Scientist: The target is the death domain of NF-κB p105: QGDMKQLAEDVKLQLYKLLEIPDPDKNWATLAQKLGLGILNNAFRLSPAPSKTLMDNYEVSGGTVRELVEALRQMGYTEAIEVIQAAS

The starting antibody Fv, numbered sequentially along each chain, is: VH: QVQLVESGGGVVQPGRSLRLSCAASGFTFSDYSMYWVRQAPGKGLEWVAVIFWDGSKKYHADSVKGRFTISRDNSKITLYLQMNSLRTEDTAVYYCARHSSGSIAFDIWGQGTLVTVSS VL: DIVMTQSPLSLTVTPGEPASISCRSSQSLLHRNGFNYLDWYLQKPGQSPQVLISYGSRRASGVPDRFSGSGSGTDFTLKISRVEAEDVGVYYCMQSWKRPYTFGPGTKVDIR

Co-folded model of the target and the binder:
């Protein structure tokens, strides 16, 4: 069972903004690919809030904070990792 | 209504400075990364700079790097372009544009402000 | 820098007839996340640009379905199934795969 509920709502809101910066290597679509959810990227693209939709899907699917941090590390996304780790 | 309005353009001599402003309305400005794009008279479009939603990262085209600085003031809901050491080749209409949520496309553009650099 | 080219640079179309504009990039715009980072803009006479297509094929809000984008990697096409008078202007492709973001030279579309 996942533990994404351990992240405070304000941390999640900041992560959504970090995943919508103008950088294809550091966005929601690449995170989805790293989390094994890349097949859903066309559905996420059609959402009015793609990064929230991705993160909700990941949470409902039993995703863990540890796996999220590892995906962000593989993306080289230090700023996003720091937001999560500062909240822990 | 989502709107971007540029101001601050004008005629200046080479080597002088100008500061452009872009006033935003109709959306939560602090959620969006912002761009400057320019168009020389009768020419195509050229990306100039981008600034992230919180101002933490700024990137400039090589043609303006070191002379132009993009900035923002989220409390005043305004984007800026400080243009120093202007050259005749900087003559253009300058547009501000908004980063599309979930995409890199420029989904909202201002009407532009003309900068003419002429001796 | 990624170089963008367009063909033709100018075309004149009889109203109601189709138009097709090609865009080519010097390197692939297909990201491993599955998306092509290629956008199309229209600049009507005297106006600022407006987005038509994102990700190679997604029409922006309010864009008529006579506009369609296709292609992948390095070769992209914008088609207008039936050109109308309001479609006159300059069409630009732009890559957003990496900075610096670069535009094609533009294709001027006129009506006969």
């Amino acid at each position: 069972q996942g533990d994404m509920k351990q992240l405070a709502e304000d941390v999640k809101l900041q992560l959504y903004k970090l995943l919508e910066i103008p950088d294809p290597d550091k966005n929601w679509a690449t995170l989805a690919q790293k989390l094994g959810l890349g097949i859903l990227n066309n559905a996420f693209r059609l959402s009015p809030a793609p990064s929230k939709t991705l993160m909700d899907n990941y949470e409902v699917s039993g995703g863990t904070v540890r796996e999220l941090v590892e995906a962000l590390r593989q993306m080289g996304y230090t700023e996003a990792i720091e937001v999560i780790q500062a909240a822990s | 209504q989502v709107q971007l309005v540029e101001s601050g353009g004008g005629v200046v001599q080479p080597g002088r400075s100008l500061r452009l402003s872009c006033a935003a309305s109709g959306f939560t400005f602090s959620d969006y990364s912002m761009y400057w794009v320019r168009q020389a008279p009768g020419k195509g479009l050229e990306w100039v700079a981008v600034i992230f939603w919180d101002g933490s990262k700024k990137y400039h085209a090589d043609s303006v790097k070191g002379r132009f600085t993009i900035s923002r003031d989220n409390s005043k809901i305004t984007l800026y372009l400080q243009m120093n050491s202007l050259r005749t080749e900087d003559t253009a209409v300058y547009y501000c544009a908004r980063h599309s949520s979930g995409s890199i496309a420029f989904d909202i553009w201002g009407q532009g402000t003309l900068v003419t650099v002429s001796s | 820098d990624i170089v963008m080219t367009q063909s033709p640079l100018s075309l004149t179309v009889t109203p109601g007839e189709p138009a097709s504009i090609s865009c080519r990039s010097s390197q692939s715009l297909l990201h491993r996340n599955g998306f092509n980072y290629l956008d199309w803009y229209l600049q009507k006479p005297g106006q600022s640009p407006q987005v038509l297509i994102s990700y190679g094929s997604r029409r922006a809000s309010g864009v008529p379905d006579r506009f369609s984008g296709s292609g992948s990697g390095t070769d992209f096409t914008l088609k207008i199934s039936r050109v109308e008078a309001e479609d006159v202007g300059v069409y630009y492709c732009m890559q957003s795969w990496k900075r610096p973001y670069t535009f094609g030279p533009g294709t001027k579309v006129d009506i006969r």

Colleague: Every structure and outcome here is a computed prediction, not a laboratory measurement.

Scientist: With alanine in place of heavy His99 and methionine in place of light Ser96, does predicted binding get stronger?

Colleague: No, it is predicted to weaken. Alanine loses histidine's packing against target Pro22, while light 96 still only grazes target Pro24. The lost packing may be responsible, but neither substitution is tested alone.

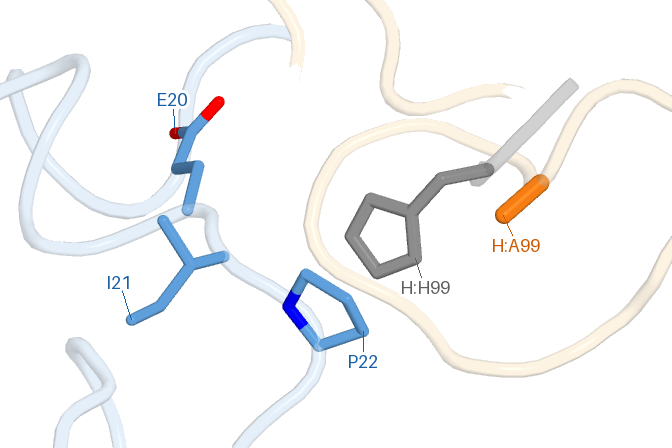
Alanine in place of heavy His99, with the old side chain gray, the new orange, and target Glu20, Ile21 and Pro22 blue. These views use one predicted model apiece and draw its polar contacts as dashes; a bond that most other predictions lack is treated as absent in the text.

Scientist: If we put threonine in place of heavy Gly102, do we lose predicted affinity?

Colleague: Yes, computed affinity falls sharply. Glycine lightly touches target Trp28 and Pro50, perhaps leaving no room for a branched side chain. The mutant has no reliable pose to confirm that.

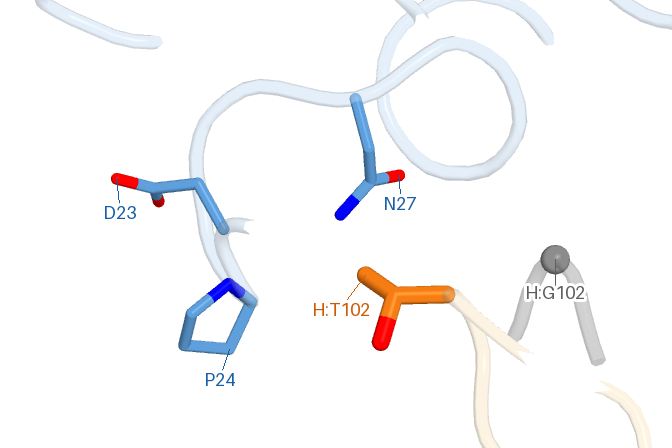
Threonine in place of heavy Gly102, old binder overlaid on the new pose, with target Asp23, Pro24 and Asn27.

Scientist: Explain briefly how phenylalanine in place of light Tyr37 changes modelled binding.

Colleague: It severely erodes predicted binding, leaving the pose uncertain. Tyrosine rests against target Pro24 and hydrogen-bonds to target Asn27. Phenylalanine lacks only the hydroxyl, so that bond probably matters.

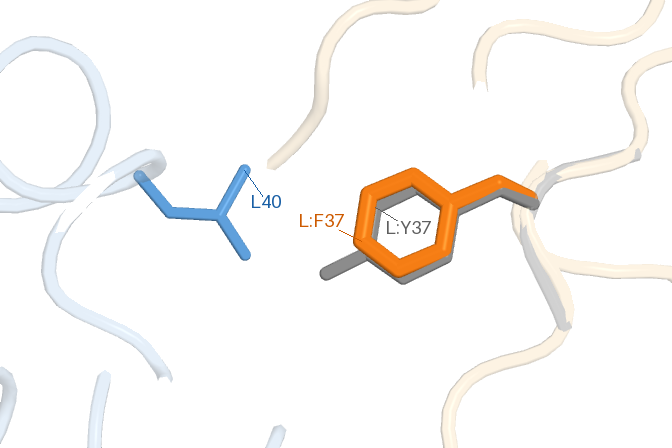
Phenylalanine in place of light Tyr37, old binder overlaid on the new pose, with target Leu40.

Scientist: With tyrosine in place of heavy Phe52, is the modelled binder less sticky?

Colleague: No, it is predicted to be stickier, and becomes the baseline. Both rings lie against target Ile21 and Pro22, so the contacts don't explain the gain.

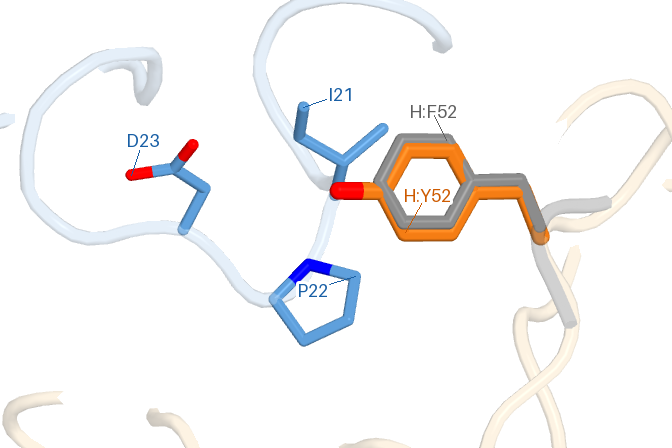
Tyrosine in place of heavy Phe52, with target Ile21, Pro22 and Asp23.

Scientist: Would arginine in place of heavy Ile104 strengthen predicted binding?

Colleague: No, modelled binding weakens greatly. Isoleucine has no steady target contact, and the mutant cannot be placed with confidence. A long, positive side chain may disturb this loop.

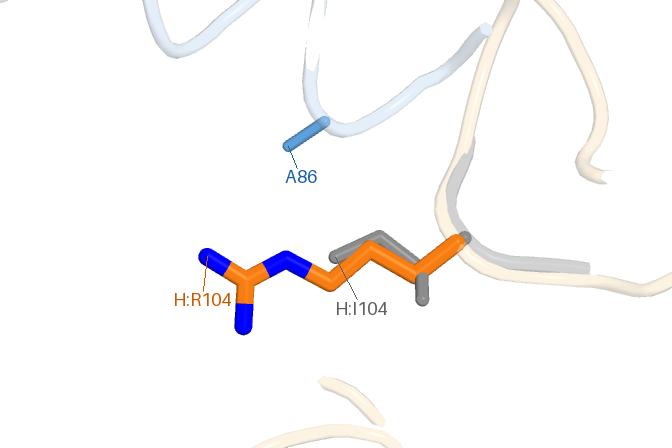
Arginine in place of heavy Ile104, old binder overlaid on the new pose, with target Ala86.

Scientist: Does methionine in place of heavy Trp53 cost us computed affinity?

Colleague: Yes, predicted affinity falls. Tryptophan covers target Lys17 and Leu18, whereas methionine meets Lys17 and Ile21. Heavy Lys57 also loses its salt bridge to target Glu79, and heavy Ser101 its backbone hydrogen bond to target Trp28. A flexible, nonpolar chain may seat the binder less well.

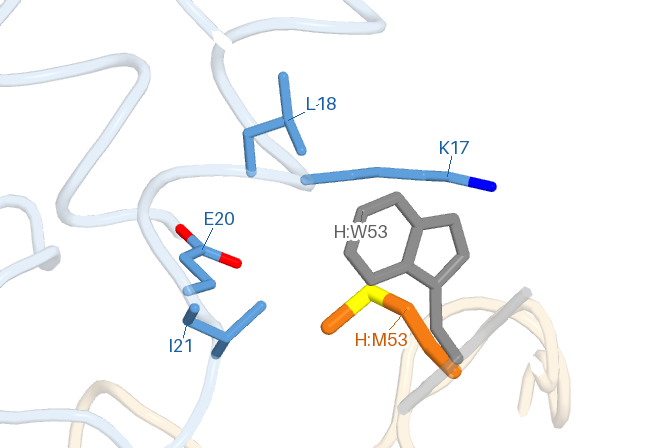
Methionine in place of heavy Trp53, with target Lys17, Leu18, Glu20 and Ile21.

Scientist: How does aspartate in place of heavy Ile104 change modelled binding?

Colleague: It boosts predicted binding slightly, and joins the baseline. Where isoleucine has no lasting contact, aspartate brushes target Ile21, Pro22 and Pro24, too faintly to offer a clear explanation.

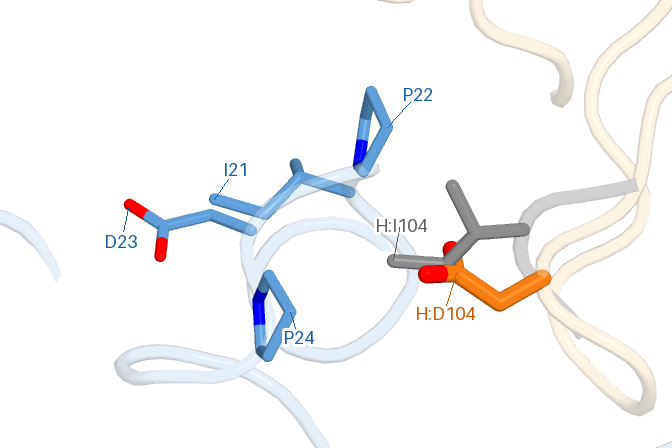
Aspartate in place of heavy Ile104, with target Ile21 through Pro24.

Scientist: With leucine in place of light Asn33, tyrosine in place of light Arg58 and isoleucine in place of light Tyr101, is the modelled binder less sticky?

Colleague: Yes, it is predicted to be far less sticky, with no dependable pose. In the baseline, light Asn33 hydrogen-bonds to target Thr30 and Asn41, light Arg58 leans on target Arg45, and light Tyr101 bonds to target Pro22's backbone. Removing polar groups may hurt, but no single substitution can be blamed.

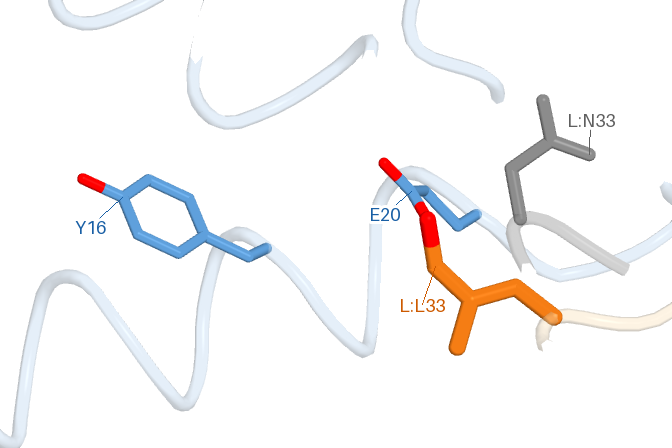
Leucine in place of light Asn33, old binder overlaid on the new pose, with target Tyr16 and Glu20.

Scientist: With glutamine in place of heavy Trp53 and methionine in place of heavy Ser101, does predicted binding get stronger?

Colleague: No, computed binding stays about the same, and the baseline stands. Glutamine keeps the packing against target Lys17 and adds hydrogen bonds to the target backbone at Lys17 and Glu20. Methionine retains serine's contacts with target Glu20 and Trp28 and reaches Pro50. These additions may offset losing the ring.

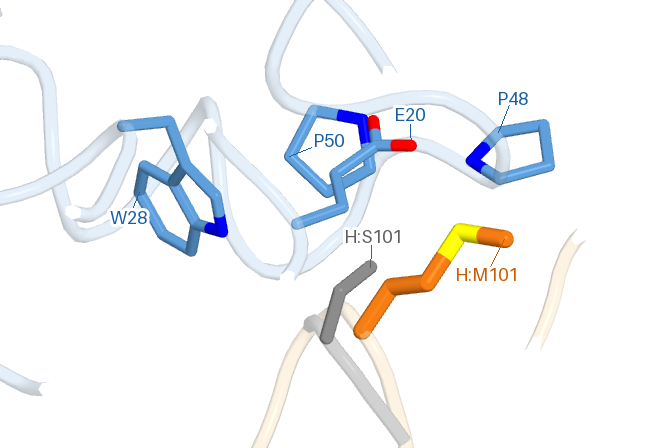
Methionine in place of heavy Ser101, with target Glu20, Trp28, Pro48 and Pro50.

Scientist: If we put alanine in place of heavy Trp53, and methionine in place of both heavy Asp104 and light Trp97, do we lose predicted affinity?

Colleague: Yes, expected affinity drops steeply, and no trustworthy pose emerges. Heavy Trp53 presses against target Lys17, while the other replaced residues only skim the target around Pro24. Losing large rings could loosen the loops, though the effects cannot be separated.

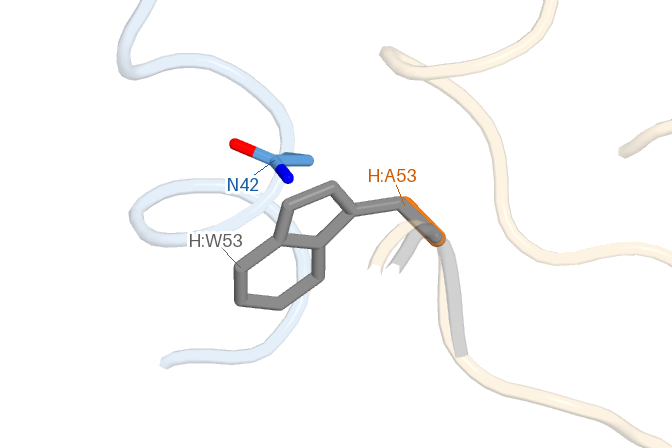
Alanine in place of heavy Trp53, old binder overlaid on the new pose, with target Asn42.

Scientist: Explain how tyrosine in place of heavy Trp53, tryptophan in place of heavy Ser100 and serine in place of light Arg32 change modelled binding.

Colleague: Together they boost predicted binding, and all enter the baseline. Tyrosine extends the contact from target Lys17 to Leu18 and Ile21. Heavy 100, previously without a steady partner, now lies against target Pro48 and Pro50, and prolines suit aromatic faces. Light Ser32 grazes target Gln33 and removes a positive charge near target Lys34. Any of these could contribute.

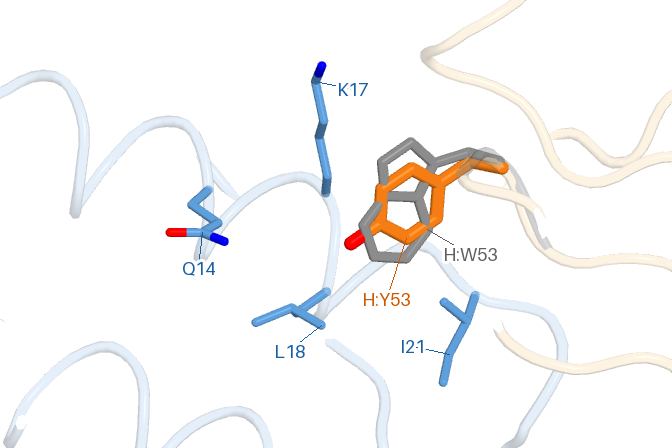
Tyrosine in place of heavy Trp53, with target Gln14, Lys17, Leu18 and Ile21.

Scientist: With leucine in place of heavy His99, is the modelled binder less sticky?

Colleague: Yes, it is expected to be much less sticky. Histidine hydrogen-bonds to target Glu20's backbone and sits against target Ile21 and Pro22. Leucine keeps only Pro22, and neighbouring loop contacts rearrange. As with alanine, the polar ring seems to be missed.

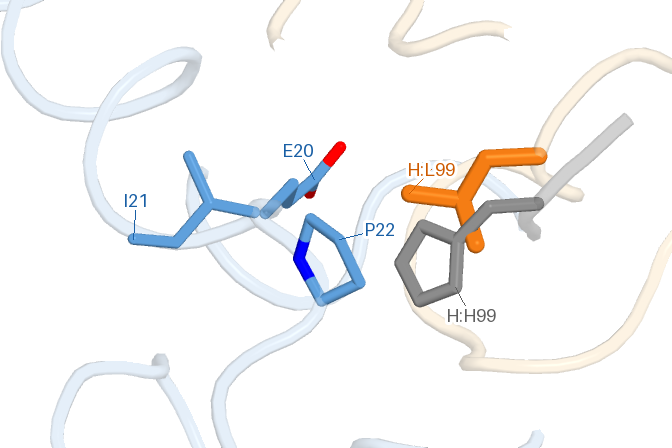
Leucine in place of heavy His99, with target Glu20, Ile21 and Pro22.

Scientist: Would phenylalanine in place of heavy Tyr35, leucine in place of light His31 and tryptophan in place of light Tyr101 strengthen predicted binding?

Colleague: No, computed binding weakens drastically, and the pose is unresolved. Heavy Tyr35 only brushes target Pro22, but light His31 hydrogen-bonds to target Asp25 and Pro24's backbone, and light Tyr101 to target Pro22's backbone. Losing those bonds is a plausible cause, though none is isolated.

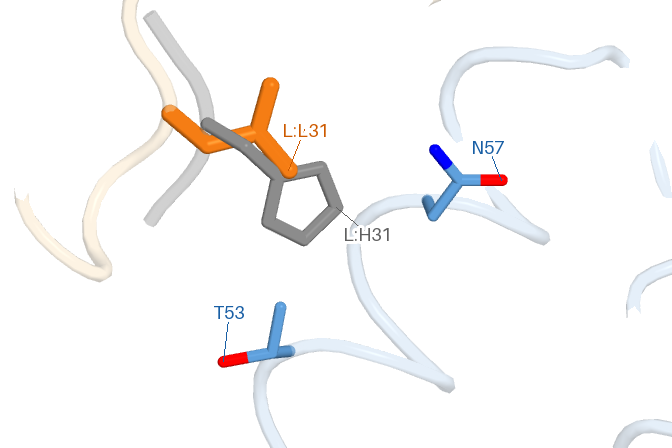
Leucine in place of light His31, old binder overlaid on the new pose, with target Thr53 and Asn57.

Scientist: With leucine in place of heavy Tyr53, arginine in place of heavy Ser101 and tyrosine in place of light Asn33, do we lose predicted affinity?

Colleague: Yes, modelled affinity falls a long way. Leucine loses target Leu18 and Ile21. Arginine gains a salt bridge to target Glu20 but gives up the backbone bond to target Trp28. Tyrosine trades hydrogen bonds with target Thr30 and Asn41 for others with Pro24 and Asn27. The new contacts apparently cannot repay the combined losses.

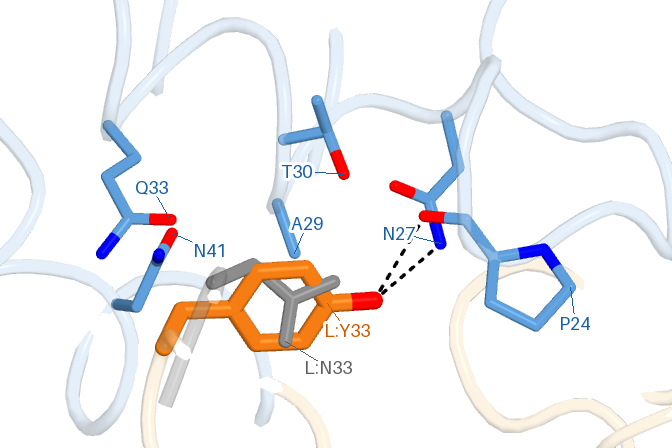
Tyrosine in place of light Asn33, with target Pro24, Asn27, Thr30 and Asn41.

Scientist: Which design ranks best overall?

Colleague: The mutant with heavy Tyr52, Tyr53, Trp100 and Asp104 plus light Ser32, predicted to bind far better than the start: VH: QVQLVESGGGVVQPGRSLRLSCAASGFTFSDYSMYWVRQAPGKGLEWVAVIYYDGSKKYHADSVKGRFTISRDNSKITLYLQMNSLRTEDTAVYYCARHWSGSDAFDIWGQGTLVTVSS VL: DIVMTQSPLSLTVTPGEPASISCRSSQSLLHSNGFNYLDWYLQKPGQSPQVLISYGSRRASGVPDRFSGSGSGTDFTLKISRVEAEDVGVYYCMQSWKRPYTFGPGTKVDIR

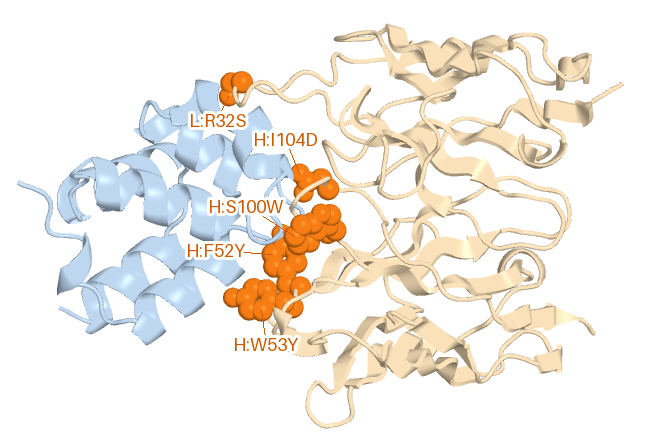
The final complex, target pale blue and binder pale orange, with side chains that differ from the start as orange spheres.

Scientist: What does this target want from a binder?

Colleague: The predictions favor aromatic rings on its nonpolar patches: heavy Tyr52 against target Ile21 and Pro22 and, within a combined gain, heavy Tyr53 along target Lys17 and Leu18 and heavy Trp100 over target Pro48 and Pro50. They also favor hydrogen-bonding side chains along target Glu20 to Thr30, namely heavy His99 and light His31, Asn33, Tyr37 and Tyr101. Heavy Asp31 and Lys57 supply opposite charges for target Lys17 and Glu79.

They lean slightly toward aspartate at heavy 104. They argue against arginine there, threonine at heavy 102, aliphatic side chains at heavy 99, and removing light Tyr37's hydroxyl.